# Side-chain requirements for a minibinder against a cupin

The chemical problem at this site was to cover a broad, largely nonpolar surface while satisfying the backbone hydrogen bonds of an exposed strand. The target was a cupin from an Acidobacteriota bacterium, and the binder was a 78-residue protein with two helices and two strands. All structures and binding outcomes described here were computed, not measured.

Target sequence: MNERKVATERLASFGNDYTLIAHREGDGEAELHEREADFFMVQSGTATLVVGGEMVNGKTTAPNEVRGPSIKGGEKKALAAGDVVHIPPRVPHQLLVGAGKEFTYFVIKVVETP

Starting binder: RKFSKKEEEYLEEFEEAREEFRKQRRKLDRGDEKISIYHIDPGGKIVKLTDKKEKKRFFRYLAKILERIEREIERRRQ

Here is the predicted structure of the unmutated complex.
């Protein structure tokens, strides 16, 4: 498995919600969050968002968190600076960033109330 | 408590991200149609928001969350 070049920093939280900044220099993992929604705000660079479909070889890596190498099927959308995306809980998603490229985005996590 | 050196580096990036968010919100308020907002439905389908009222409500919601986070950051700096 290629090392994924990503740096994230969780900056602040309020109640159940929190934010982080992510910098990617290669493809991210496929992710599924069972109890939180993601809001992406693209700051710079480009990436392809893959969303929906079925996660390949998904593994629970923490409570309510599933990770895998890829998504089979789903829909794709090219993202560029200024784009905003809302992904509800329980929808797999993955950000694809070409080798030698960079993608920086701001993330707000809104945690679902039981 | 004080921010670590690593945290201070990310705070600079966060301030830049906040400024970009303000630019995008100002563009939306001026009626700039270049801002793309994609909502993913529970079935995983991509829906581009086209209604200006929905776009404004979407950004207003995000702005409120960001304001609360900004207050917490400022509190930690004091």
């Amino acid at each position: 498995m290629n090392e994924r070049k990503v740096a994230t920093e969780r900056l602040a939280s309020f109640g159940n919600d929190y934010t982080l900044i992510a910098h990617r220099e290669g493809d991210g993992e496929a992710e599924l969050h069972e109890r939180e929604a993601d809001f992406f705000m693209v700051q710079s660079g480009t990436a392809t968002l893959v969303v929906g479909g079925e996660m390949v070889n998904g593994k629970t890596t923490a409570p309510n968190e599933v990770r895998g190498p890829s998504i089979k099927g789903g829909e794709k959308k090219a993202l560029a600076a200024g784009d905003v995306v809302h992904i509800p809980p329980r929808v797999p998603h993955q950000l694809l960033v070409g080798a030698g490229k960079e993608f920086t985005y701001f993330v707000i996590k809104v945690v679902e109330t039981p | 408590r004080k921010f670590s050196k690593k945290e201070e580096e990310y705070l600079e990036e966060f301030e830049e991200a906040r400024e970009e968010f303000r630019k995008q919100r100002r563009k939306l308020d001026r009626g700039d149609e270049k801002i793309s907002i994609y909502h993913i439905d529970p079935g995983g389908k991509i829906v581009k928001l086209t209604d200006k009222k929905e776009k404004k409500r979407f950004f207003r919601y995000l702005a409120k969350i960001l304001e609360r986070i900004e207050r917490e950051i400022e509190r930690r700096r004091q």

Initially, the binder's first strand paired with target Val84 and His86, while its helices lay over target residues including Phe39, Met41, Phe106 and Ile108. Each variant carried substitutions in the binder and was compared with the working design, the best found so far.

## 1. Ile73→Trp

Following Ile73→Trp, the complex showed impaired predicted binding. Isoleucine, in the second helix, had rested against target Ala12, whereas tryptophan found no stable partner. The indole may have been too bulky for this spot.

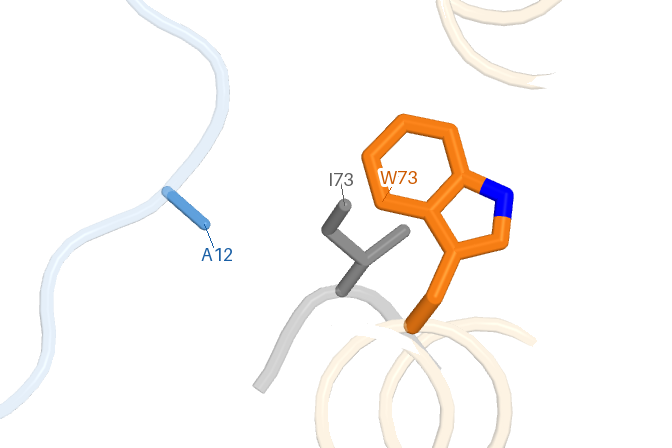
Ile73→Trp near target Ala12, with the old side chain gray, the new one orange and target residues blue. Only one of the repeated predictions is pictured each time, with dashes for its possible hydrogen bonds; the discussion ignores those that don't recur across predictions.

## 2. Ile46→Phe

In the presence of Ile46→Phe, modelled binding appeared greatly enhanced, and this variant became the working design. On the second strand, phenylalanine kept isoleucine's contacts with target Val51, Glu75 and Lys77, including the backbone hydrogen bond to Glu75, and added Leu49 and Lys76. The ring probably covered these aliphatic surfaces more fully. Elsewhere, binder Phe3, Glu7 and Tyr10 gathered on target Phe14, forming an N-terminal cluster.

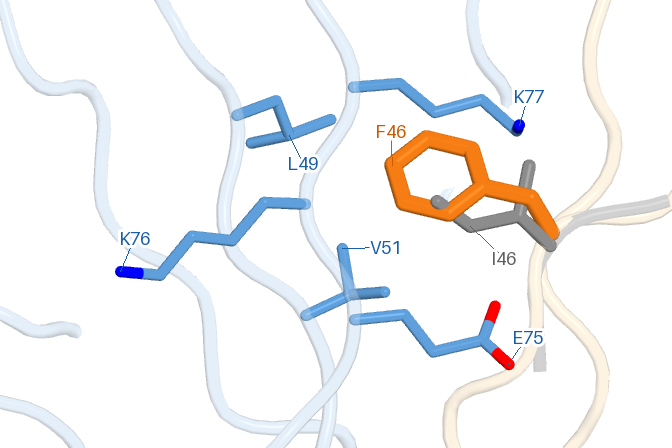
Ile46→Phe with target Leu49, Val51, Glu75, Lys76 and Lys77.

## 3. Gln24→Asp

Per the model, Gln24→Asp probably impaired recognition of the target. Glutamine had extended from the first helix to target Met41 and Gly82, but aspartate only grazed Met41. A shorter, charged side chain seemed poorly suited to this uncharged patch.

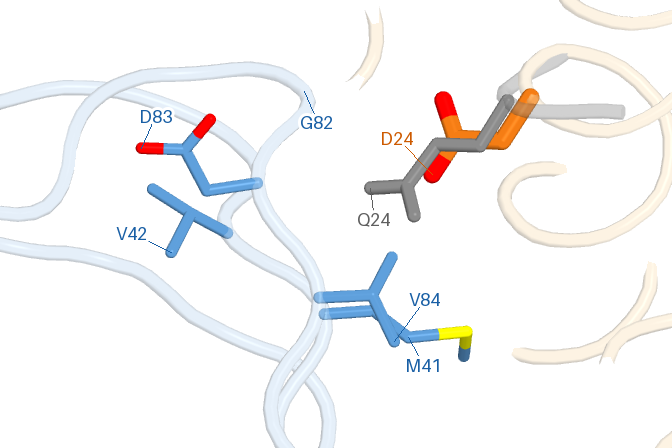
Gln24→Asp with target Met41, Gly82 and Asp83.

## 4. Glu20→Asn

After Glu20→Asn, predicted binding fell sharply. Glutamate, in the first helix, had lain against target Gln43 and Phe106; asparagine held no lasting contact. The binder shifted and the N-terminal cluster dispersed, perhaps because asparagine lacked the necessary reach.

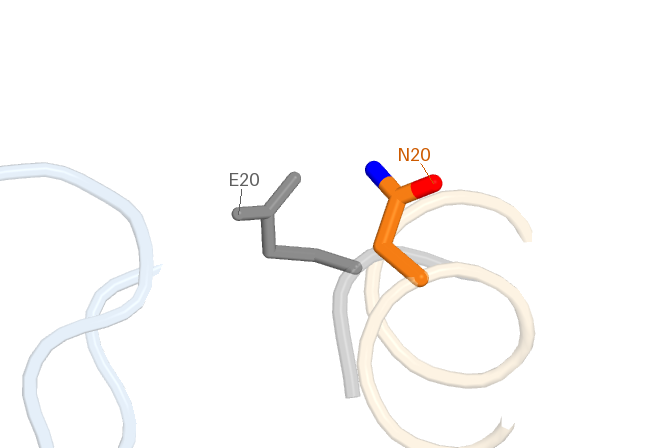
Glu20→Asn, with the old binder overlaid on the new pose and no target residue near enough to draw.

## 5. Phe14→Asn and Asp41→Asn

With Phe14→Asn and Asp41→Asn, modelled binding appeared much diminished. Binder position 14, in the first helix, exchanged target Thr19 for Leu11, and the cluster was lost. Position 41 remained marginal to target Pro88 and Val91. Removing the aromatic ring was the likelier cause, although neither substitution was tested alone.

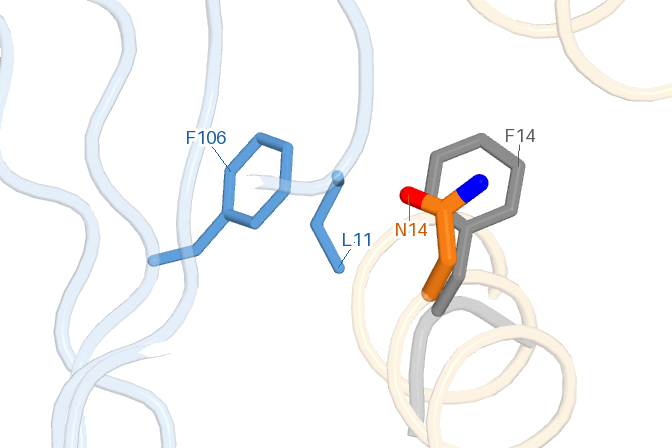
Phe14→Asn near target Leu11 and Phe106, with the old binder overlaid on the new pose.

## 6. Arg76→Lys

The model indicated that Arg76→Lys probably impaired recognition severely. From the second helix, arginine had hydrogen-bonded to the backbone of target Ser13 and lain against target Phe14. Lysine merely brushed target Leu11 and Ala12, the pose moved, and the cluster dissolved. Since charge was conserved, the flat, hydrogen-bonding guanidinium group seemed to matter.

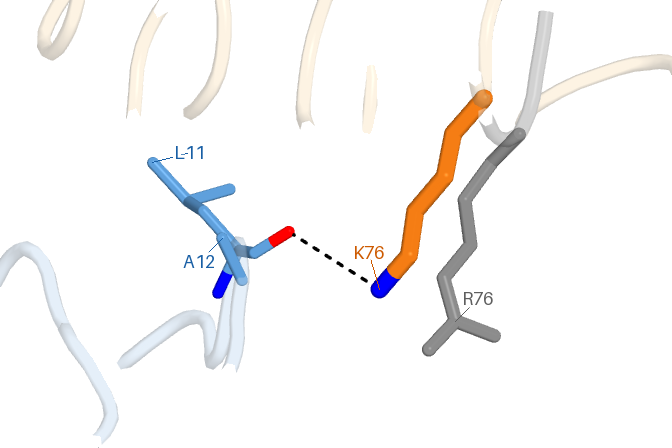
Arg76→Lys near target Leu11 and Ala12, with the old binder overlaid on the new pose.

## 7. Ile40→Lys and Glu72→Asp

Following Ile40→Lys and Glu72→Asp, predicted binding was strongly impaired. Lysine preserved the strand pairing with target His86 but gave up target Val85 and Ile87 while gaining Val91. Aspartate kept target Phe14 and added Gly15. Placing a charge among nonpolar residues at position 40 plausibly did the harm, but the effects were not separated.

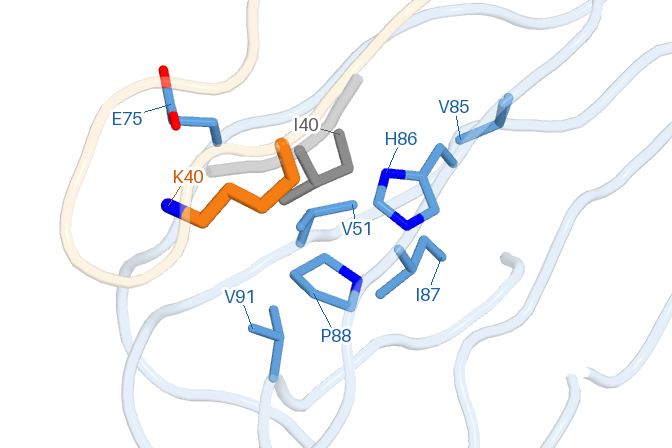
Ile40→Lys with target Val51, Val85, Ile87, Pro88 and Val91.

## 8. Arg1→Lys and His39→Phe

In the presence of Arg1→Lys and His39→Phe, computed binding appeared greatly diminished. Neither residue at position 1 engaged the target steadily. On the first strand, phenylalanine touched target His86 but could not reproduce histidine's hydrogen bond, and the cluster was also lost. The missing bond offered a possible, unisolated explanation.

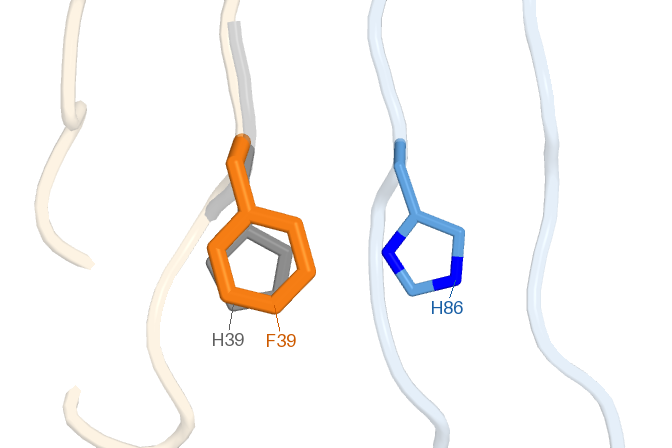
His39→Phe beside target His86.

## 9. Glu13→Asp and Leu66→Pro

Per the model, Glu13→Asp with Leu66→Pro probably weakened recognition considerably. Position 13 stayed against target Ile21, whereas proline lost leucine's contact with target Ile108. Proline, lacking an amide hydrogen, may also have distorted the second helix, though its contribution could not be distinguished from aspartate's.

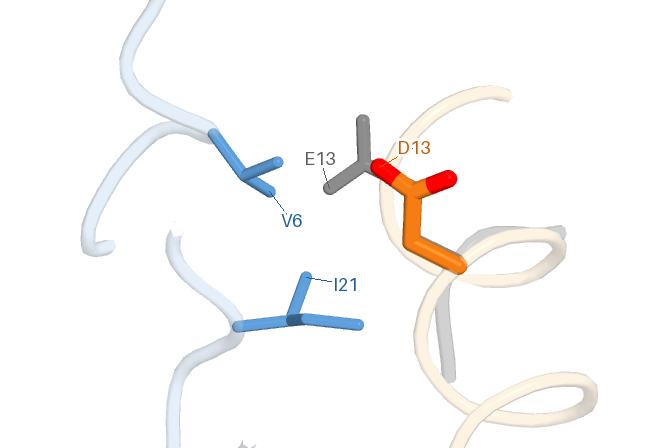
Glu13→Asp near target Val6 and Ile21, with the old binder overlaid on the new pose.

## 10. Phe58→Ala

After Phe58→Ala, the complex showed far poorer predicted binding. The ring had projected from the second helix onto target Phe39, Val84 and His86, none of which alanine reached, and the distant cluster disappeared. This hydrophobic patch apparently required a large side chain.

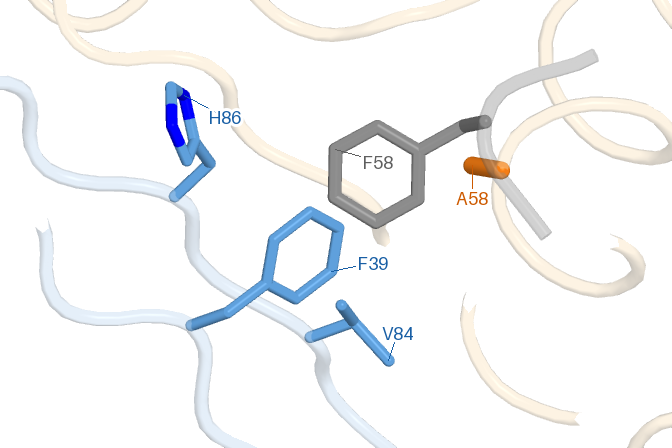
Phe58→Ala with target Phe39, Val84 and His86.

## 11. Phe46→Val

With Phe46→Val, modelled binding appeared diminished. Valine retained the packing and backbone hydrogen bond with target Glu75 but relinquished Leu49, Val51, Lys76 and Lys77. As with the original isoleucine, a smaller hydrophobic residue seemed to cover too little surface.

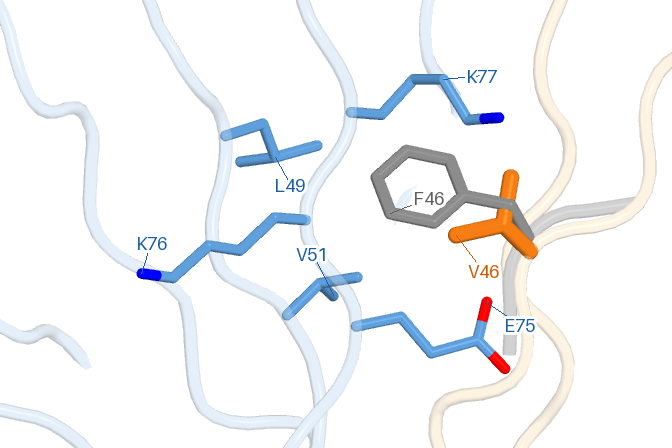
Phe46→Val with target Leu49, Val51, Glu75, Lys76 and Lys77.

## 12. Glu13→Gln and Ile37→Val

According to the model, Glu13→Gln with Ile37→Val probably impaired recognition greatly. Position 13 still met target Ile21, and position 37 still only skimmed target Val84. Binder Tyr10 and Arg76 lost hydrogen bonds to the target backbone, but the substituted residues' own contacts did not explain the decline.

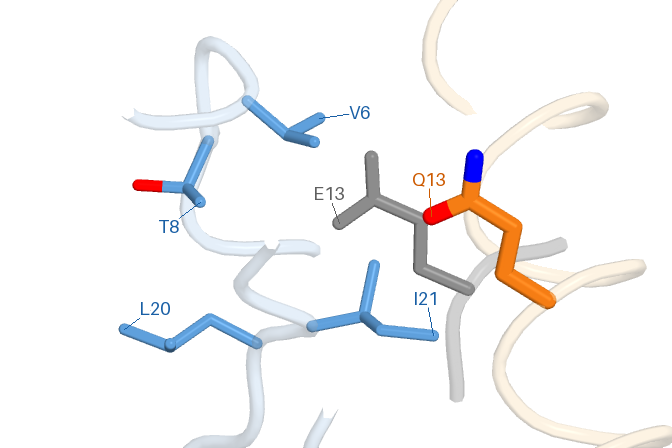
Glu13→Gln with target Val6, Thr8, Leu20 and Ile21.

## 13. Phe58→Gln and Glu72→Trp

Following Phe58→Gln and Glu72→Trp, predicted binding deteriorated markedly. Glutamine retained only a glancing contact with target Phe39, while position 72 moved from target Phe14 to Ala12. The binder shifted and the cluster was lost. Given the alanine result, removing binder Phe58 may have sufficed, leaving tryptophan's effect uncertain.

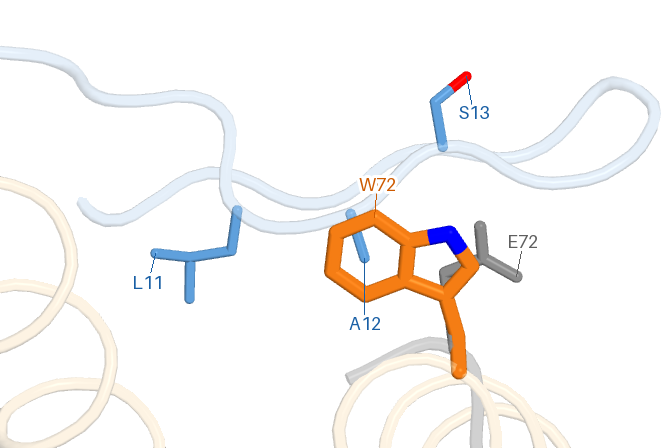
Glu72→Trp near target Leu11, Ala12 and Ser13, with the old binder overlaid on the new pose.

## 14. Ala17→Leu and Ile35→Phe

In the presence of Ala17→Leu and Ile35→Phe, computed binding appeared enhanced, and both were carried into the working design. Leucine, in the first helix, kept target Thr19 and Phe106 and additionally reached Ile108. Phenylalanine, in a loop, met target Gly82 as isoleucine had. Binder Tyr10 and Gln24 gained hydrogen bonds to target Thr19 and the Gly82 backbone, respectively. Fuller hydrophobic packing was a reasonable explanation, but neither substitution could be credited individually.

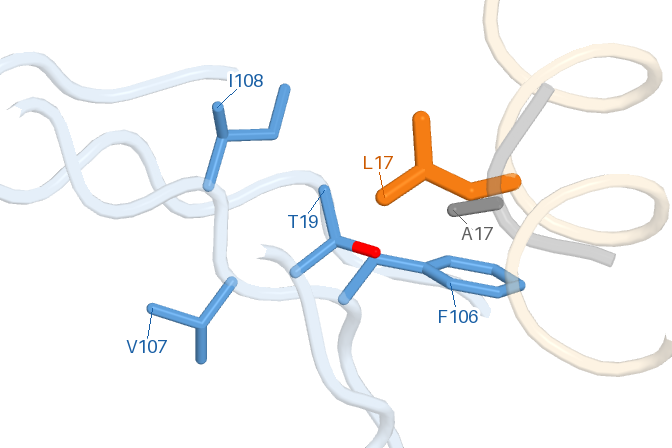
Ala17→Leu with target Thr19, Phe106 and Ile108.

## 15. Glu20→Lys

Per the model, Glu20→Lys probably left recognition intact, and it was not adopted. Lysine lay against target Met41 and Phe106, as glutamate did in this background. Together with the asparagine result, this suggested that side-chain length mattered more than the sign of the charge.

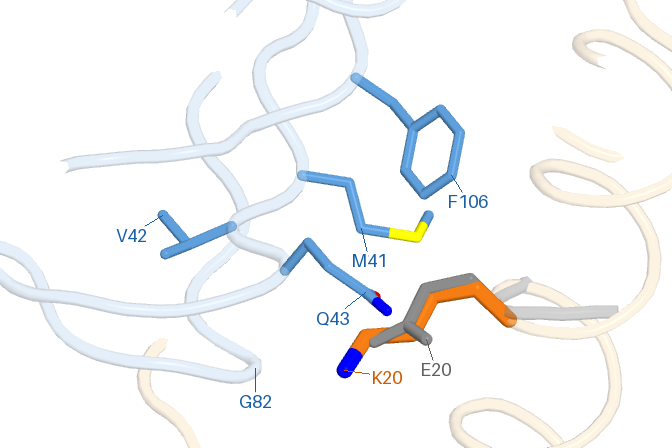
Glu20→Lys with target Met41, Gln43 and Phe106.

## 16. Glu72→Arg

After Glu72→Arg, predicted binding was essentially unchanged, so the working design stood. Arginine, in the second helix, kept target Gly15, left target Phe14 and formed a salt bridge with target Asp17. The new ion pair may simply have offset the lost packing.

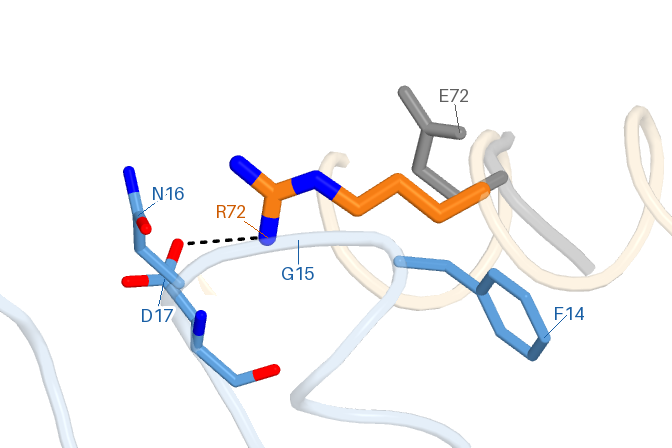
Glu72→Arg with target Phe14, Gly15 and Asp17.

## The final design and the target's preferences

The best design combined Ile46→Phe, Ala17→Leu and Ile35→Phe. Its predicted binding far exceeded that of the starting binder, and its interface was modelled with confidence.

Final binder: RKFSKKEEEYLEEFEELREEFRKQRRKLDRGDEKFSIYHIDPGGKFVKLTDKKEKKRFFRYLAKILERIEREIERRRQ

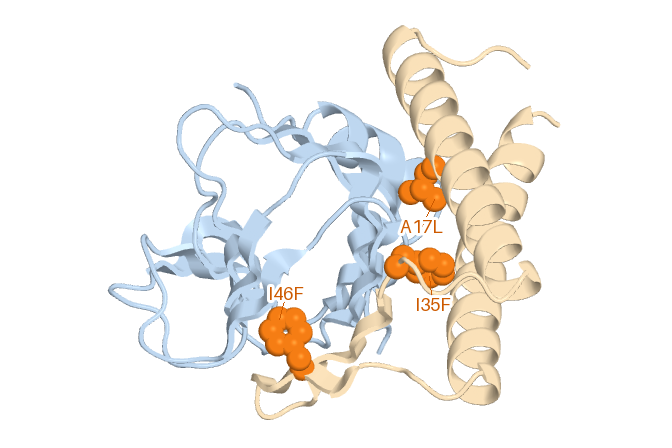
The final complex, with the target pale blue, the binder pale orange and side chains differing from the start shown as orange spheres.

The predictions favored strand pairing with target Val84 and His86, supported by large hydrophobic side chains. The clearest requirements were binder Phe46, over target Leu49 and Val51, and binder Phe58, over target Phe39 and Val84. They also favored arginine at position 76, glutamine over aspartate at 24, and a long side chain of either charge at 20. Evidence from paired substitutions more tentatively supported Leu17 with Phe35, and retention of binder Phe14, His39, Ile40 and Leu66.

The changes to avoid were shortening side chains that reached the target, placing tryptophan at 73 and, less certainly, introducing charge at 40 or proline at 66. Many of the largest predicted losses also stripped the N-terminal cluster from target Phe14, suggesting that a substitution should be judged across the whole interface.